Student: Which surface does this 70-residue minibinder cover on its target, a bacterial DUF3253 domain-containing protein?

Target: MSDAAIREAILAAAVARGADKSLCPSEVARALAPEDWRPLMGRVRREAIALAREGRIEVLRKGRPVDPGAEIRGVIRLRIRP

Starting binder: MSEEQKKLLIELIKLMLVKGEKELEKLEKRVKEELGKDNSIARVIIFIARNSPKISERTASELIKIIKSQ

Structure prediction before any mutation:
Amino acid sequence: MSDAAIREAILAAAVARGADKSLCPSEVARALAPEDWRPLMGRVRREAIALAREGRIEVLRKGRPVDPGAEIRGVIRLRIRP
Amino acid sequence: MSEEQKKLLIELIKLMLVKGEKELEKLEKRVKEELGKDNSIARVIIFIARNSPKISERTASELIKIIKSQ
Repeated sequence: MSDAAIREAILAAAVARGADKSLCPSEVARALAPEDWRPLMGRVRREAIALAREGRIEVLRKGRPVDPGAEIRGVIRLRIRP
Repeated sequence: MSEEQKKLLIELIKLMLVKGEKELEKLEKRVKEELGKDNSIARVIIFIARNSPKISERTASELIKIIKSQ
């Protein structure tokens, strides 16, 4: 599964959740590999941060958008940008 | 994705707008068989259909745009 395919999956999932809500990266991983999703978590996180640096989505920490160009540690959520 | 594959996914999205159509189950299965293991967007759409099948018209329009850009 390519990184481009993971990025498209993140975008589709964020769009489907809507701009009023957020999603956990594990929801994308579970959609992509329901029987063995945990190994995808690192790749999903990395690609989500890349999309945020491109301005396509937001990375949230504790409900607040964070600078995607900075070092991001800990649990994140994702949200589509309008 | 081929044009036939795009059409199939778009039809699934349209059925998700109307919620609970009995054809939704048949189309979801066909999408899963023809695209699901090799197409990441199809996998996400199937996951959404199984866990939260009702979507808004705005969401459907945006998903269709993503599919057509493939």

Tutor: Mostly a helical, alanine-rich face, including target Ala5, Ala9, Ala12, Val15, Ala16, Ala31 and Leu32. The binder's third and fourth helices lie against it. Every structure here, and every reported gain, loss or neutral effect, is a computational estimate.

Student: Binder Arg43, in helix 3, touches target Leu32 and hydrogen-bonds to its backbone. Ile66, in helix 4, meets target Val15. What's the likely effect of Arg43Lys + Ile66Met?

Tutor: Likely a large gain in binding, making this the working design. Lys43 stays against Leu32 without the hydrogen bond, and Met66 reaches target Leu11 and Ala12. Its flexible, nonpolar chain may help, but the mutations share the credit.

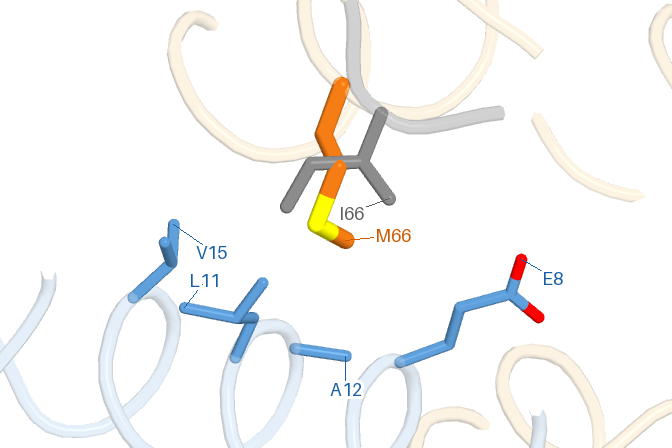
Ile66Met near target Leu11, Ala12 and Val15, with the old side chain gray, the new one orange and target residues blue. These views use one predicted model apiece and draw its polar contacts as dashes; the text counts only contacts that most of the models share.

Student: Binder Val44 sits on target Ala9, Ala12 and Ala13, while Glu62 grazes target Val15. Is Val44Met + Glu62Met enhancing, neutral or detrimental?

Tutor: Strongly detrimental in the prediction, with no reliable bound arrangement. Methionine may be too long for valine's place against the alanines, though Glu62Met could contribute.

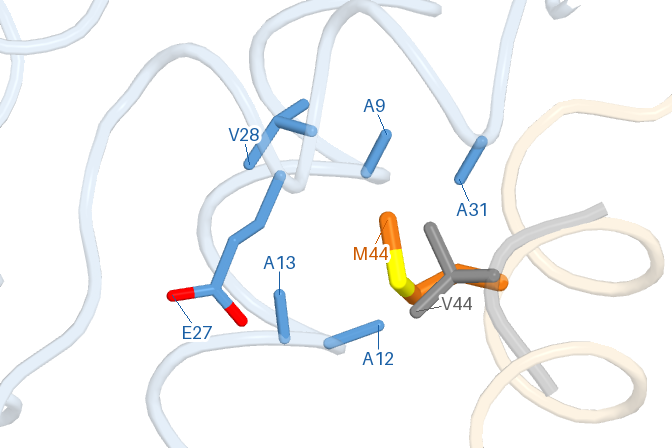
Val44Met near target Ala9, Ala12 and Ala13.

Student: Binder Ser40 touches target Ala5 and hydrogen-bonds to its backbone, and Lys43 lies against Leu32. How should Ser40Lys + Lys43Arg compare with the working design?

Tutor: Binding is likely much impaired, and the binder's placement becomes uncertain. The starting design accommodates Arg43, so suspicion falls on the long, charged Lys40.

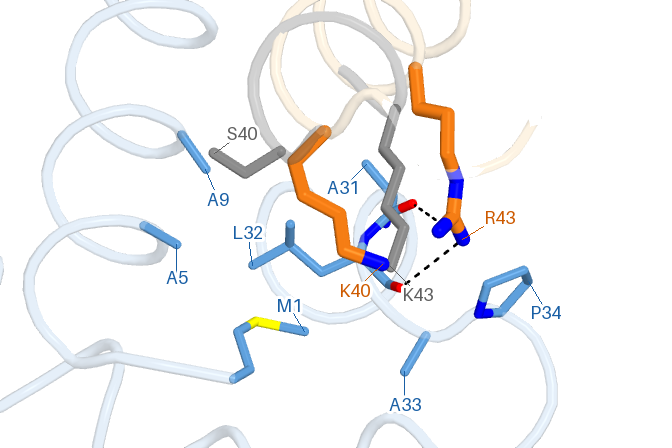
Ser40Lys + Lys43Arg near target Ala5, Ala9 and Leu32.

Student: Is Ser40Ile + Met66Asn a stronger or weaker binder? It replaces the side chains on target Ala5 and on Leu11 and Ala12.

Tutor: Much weaker, as modelled, again without a dependable complex. Isoleucine may crowd Ala5, and polar asparagine may suit Met66's nonpolar surroundings poorly.

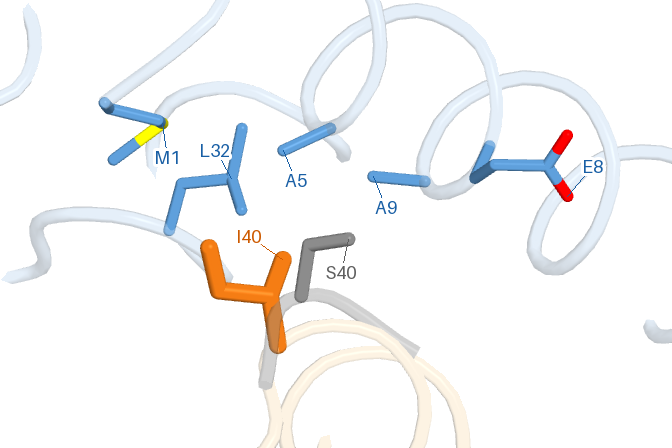
Ser40Ile near target Ala5, Glu8 and Ala9.

Student: Is Ser40Ala alone deleterious? It removes the hydroxyl bonded to target Ala5.

Tutor: No, it is predicted to be highly advantageous, and it joins the working design. Ala40 still touches Ala5, but the binder shifts: its Met66 reaches target Ile80, its Ile67 meets Val15, and its Glu62 approaches the similarly charged Asp20. A tiny nonpolar side chain apparently seats better here than a hydrogen-bonding one.

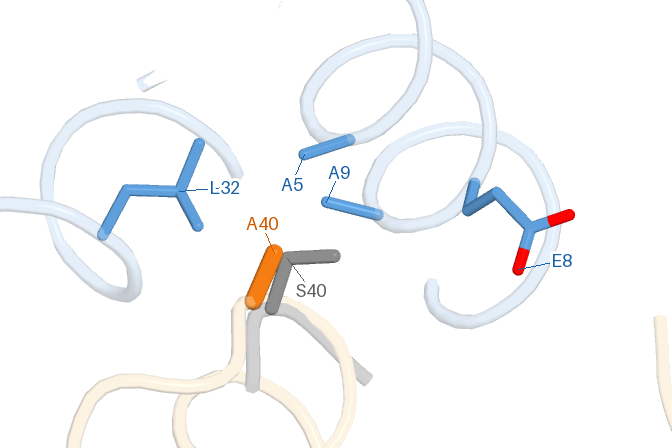
Ser40Ala near target Ala5, Glu8, Ala9 and Leu32.

Student: Binder Met1 brushes target Ala12, and Ile67 rests on Val15. What would Met1Val + Ile67Val do?

Tutor: Likely cause a large loss in binding. The pose moves, neither valine keeps a stable hold on the target, and binder Met66 leaves Ile80. The shorter side chains may lack the reach.

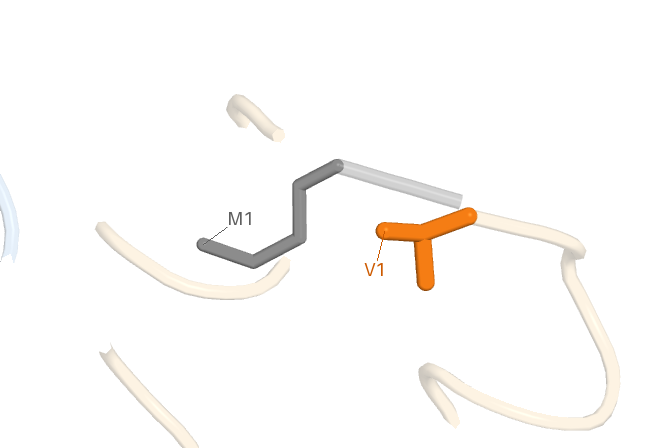
Met1Val, with the old binder superimposed on the new pose and no target residue near enough to draw.

Student: Binder Lys43 now hydrogen-bonds to target Leu32's backbone, and Met1 still skims Ala12. How would you classify Met1Gln + Lys43Gln?

Tutor: As severely detrimental to predicted affinity, with no trustworthy pose. Losing lysine's charged tip is a plausible cause, but the mutations cannot be separated.

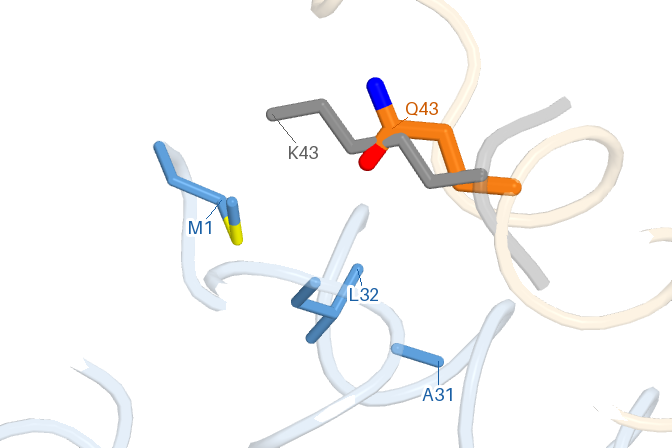
Lys43Gln near target Ala31 and Leu32.

Student: Binder Glu62 is close to target Asp20, and Met66 touches Ala19 and Ile80. What is expected of Glu62Arg + Met66Ile?

Tutor: Likely improved binding, so both are kept. Arg62 forms a salt bridge with Asp20, and Ile66 nestles against Val15 and Ile80. Turning repulsion into attraction is a reasonable explanation, although isoleucine may also help.

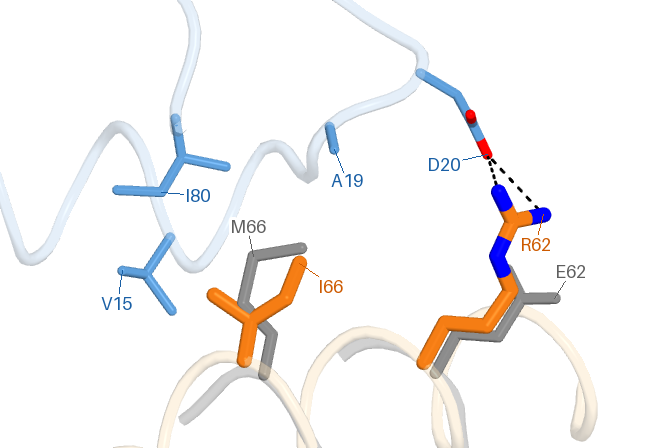
Glu62Arg + Met66Ile near target Val15, Ala19, Asp20 and Ile80.

Student: Binder Leu63 lightly touches target Val15 through Gly18, and Ile66 contacts Val15 and Ile80. Stronger or weaker with Leu63Gly + Ile66Val?

Tutor: Far weaker, by prediction. Gly63 only grazes Val15, while Val66 leaves it for Ile80 and Pro82. Less nonpolar surface covers Val15, and glycine may also loosen helix 4.

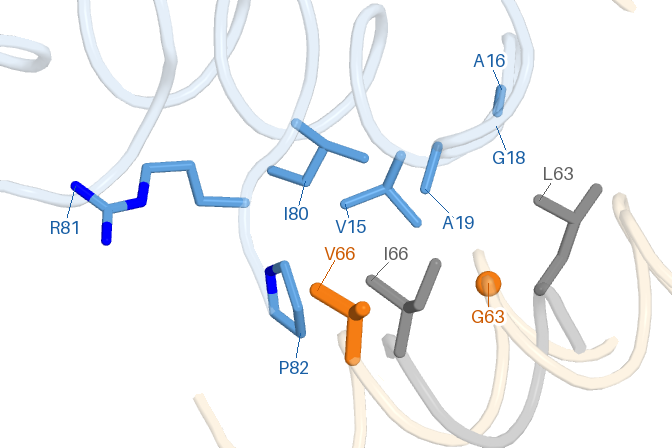
Leu63Gly + Ile66Val near target Val15, Ala16, Ile80 and Pro82.

Student: Binder Phe47, in helix 3, lies against target Arg30 and Ala31. Is Phe47Tyr deleterious?

Tutor: No, it is expected to be neutral, and the working design keeps phenylalanine. Tyrosine touches the same residues, suggesting that the ring does the work and the hydroxyl adds little.

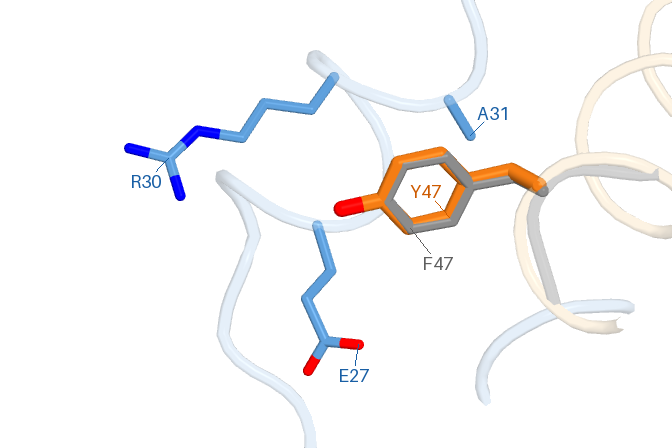
Phe47Tyr near target Glu27, Arg30 and Ala31.

Student: What's the likely effect of Phe47His + Gln70Val? Besides that ring, it changes the binder's last residue, which touches target Val15 and hydrogen-bonds to target Arg56.

Tutor: Likely a large loss. His47 retains only Ala31, Val70 moves to target Glu8, and the salt bridge to Asp20 breaks as the binder shifts. The smaller, more polar ring may cover its patch poorly, though neither mutation is isolated.

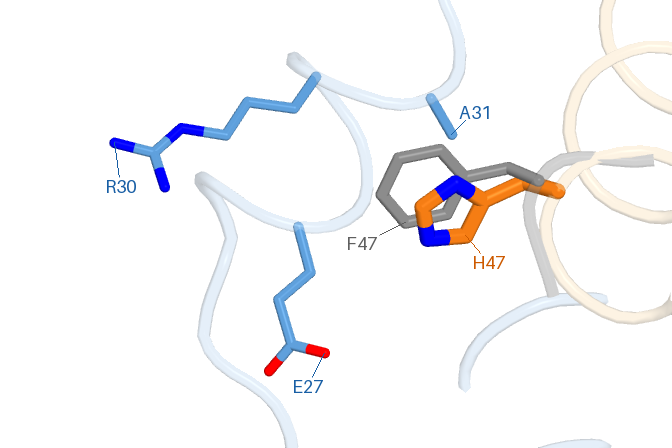
Phe47His near target Glu27, Arg30 and Ala31.

Student: Binder Lys43 bonds to target Leu32's backbone, and Arg62 pairs with Asp20. Is Lys43Leu + Arg62Lys enhancing, neutral or detrimental?

Tutor: Heavily detrimental, as computed. Leu43 touches Leu32 but cannot make the hydrogen bond, and Lys62 settles on Val15 instead of Asp20. Losing these polar anchors may explain why the binder slides.

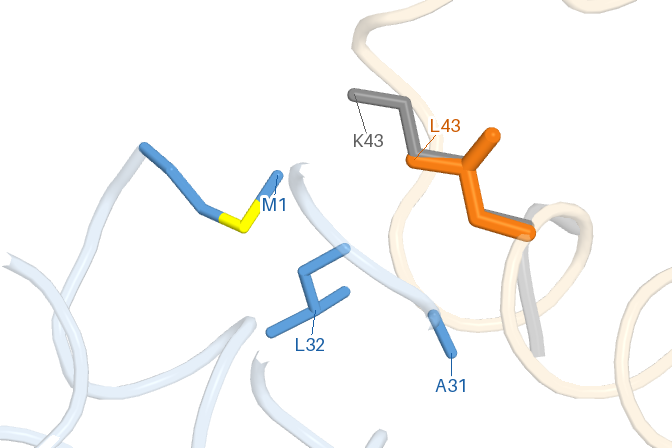
Lys43Leu near target Ala31 and Leu32.

Student: Binder Leu12, in helix 1, just reaches target Ala16, and Ala40 sits on Ala5. How should Leu12Ile + Ala40Lys fare?

Tutor: Binding is likely far worse than in the working design, with no credible placement. Leu12Ile may contribute, but this matches the other variants with a bulky residue 40, suggesting little room there.

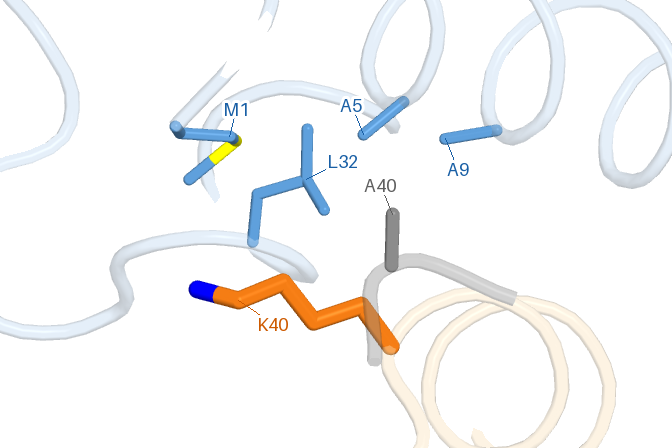
Ala40Lys near target Ala5, Ala9 and Leu32.

Student: Does Lys43Tyr alone, replacing the contact with target Leu32, give a stronger or weaker binder?

Tutor: A much weaker one in the model. Tyr43 merely brushes target Ala31, the pose changes, and binder Arg62 trades Asp20 for the backbone of target Arg81. A rigid ring apparently cannot replace lysine's flexible reach to Leu32.

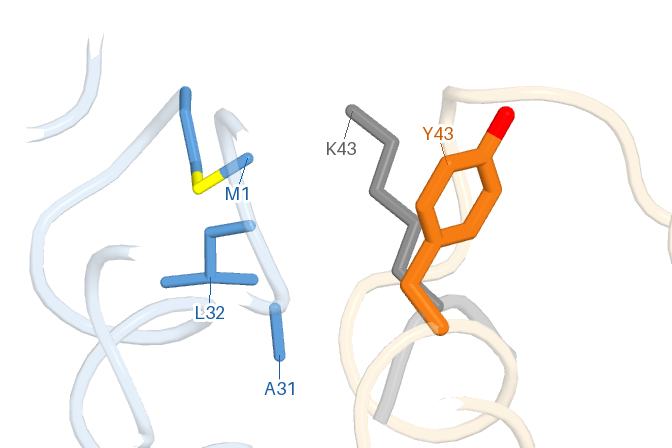
Lys43Tyr near target Ala31 and Leu32.

Student: Is Lys43Glu deleterious? It reverses the charge at that same Leu32 contact.

Tutor: Yes, strongly so in the prediction. Glu43 hardly meets Ala31 and Leu32, and the shifted binder again loses its salt bridge. Leu32 ends a helix, where exposed backbone carbonyls probably favor a positive hydrogen-bond donor over a carboxylate.

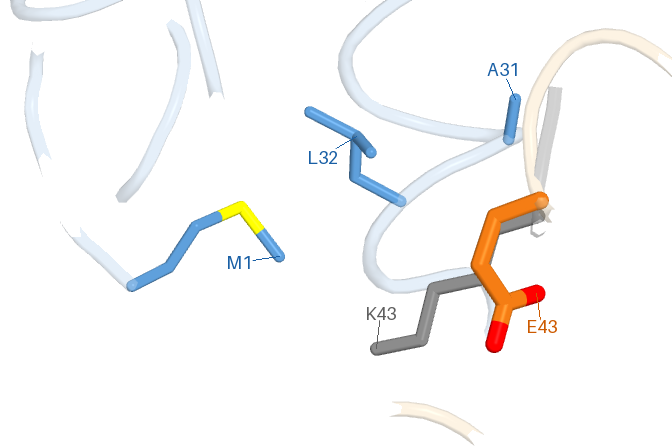
Lys43Glu near target Ala31 and Leu32.

Student: Binder Ile41, in helix 3, rests against target Glu8, and Gln70 contacts Val15 and Arg56. What's the likely effect of Ile41Val + Gln70Val?

Tutor: Likely a gain in binding, and both are kept. Val41 touches Glu8 and Ala12, while Val70 stays on Val15 without the hydrogen bond. Binder Met1 also settles onto target Leu11 and Ala12. A closer nonpolar fit may explain it, with credit shared. Gln70Val's presence here makes histidine the likelier problem in the earlier pairing.

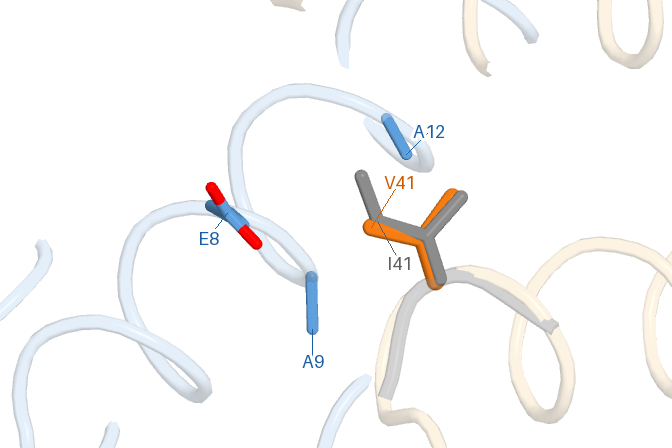
Ile41Val near target Glu8, Ala9 and Ala12.

Student: Which design comes out best overall?

Tutor: This last one, predicted to bind far better than the start, with a confidently modelled interface. It carries Ser40Ala + Ile41Val + Arg43Lys + Glu62Arg + Gln70Val, and position 66 is back to isoleucine.

Final binder: MSEEQKKLLIELIKLMLVKGEKELEKLEKRVKEELGKDNAVAKVIIFIARNSPKISERTASRLIKIIKSV

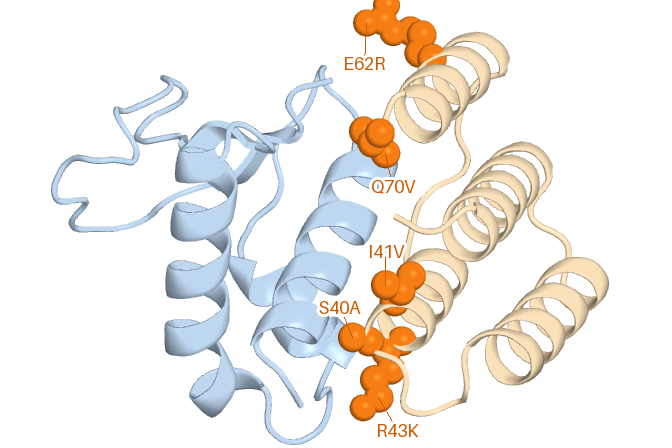
The final complex, with the target pale blue, the binder pale orange and side chains that differ from the start as orange spheres.

Student: So what does this target want from a binder?

Tutor: The predictions favor compact nonpolar side chains against its alanine-rich helix: binder Ala40 on target Ala5, with Val41 and Val44 around Ala12. Binder Leu63, Ile66, Ile67 and Val70 cover the patch around target Val15 and Ala16, with Ile66 extending to Ile80. Position 47 suits phenylalanine or tyrosine against target Arg30 and Ala31. Positive charges complete the interface, with binder Lys43 at target Leu32's backbone and Arg62 at Asp20.

The predictions argue against tyrosine or glutamate at 43. On evidence from paired mutations only, they also discourage bulk at 40 or 44, histidine at 47, uncharged residues at 43, and trimming the nonpolar side chains of helix 4.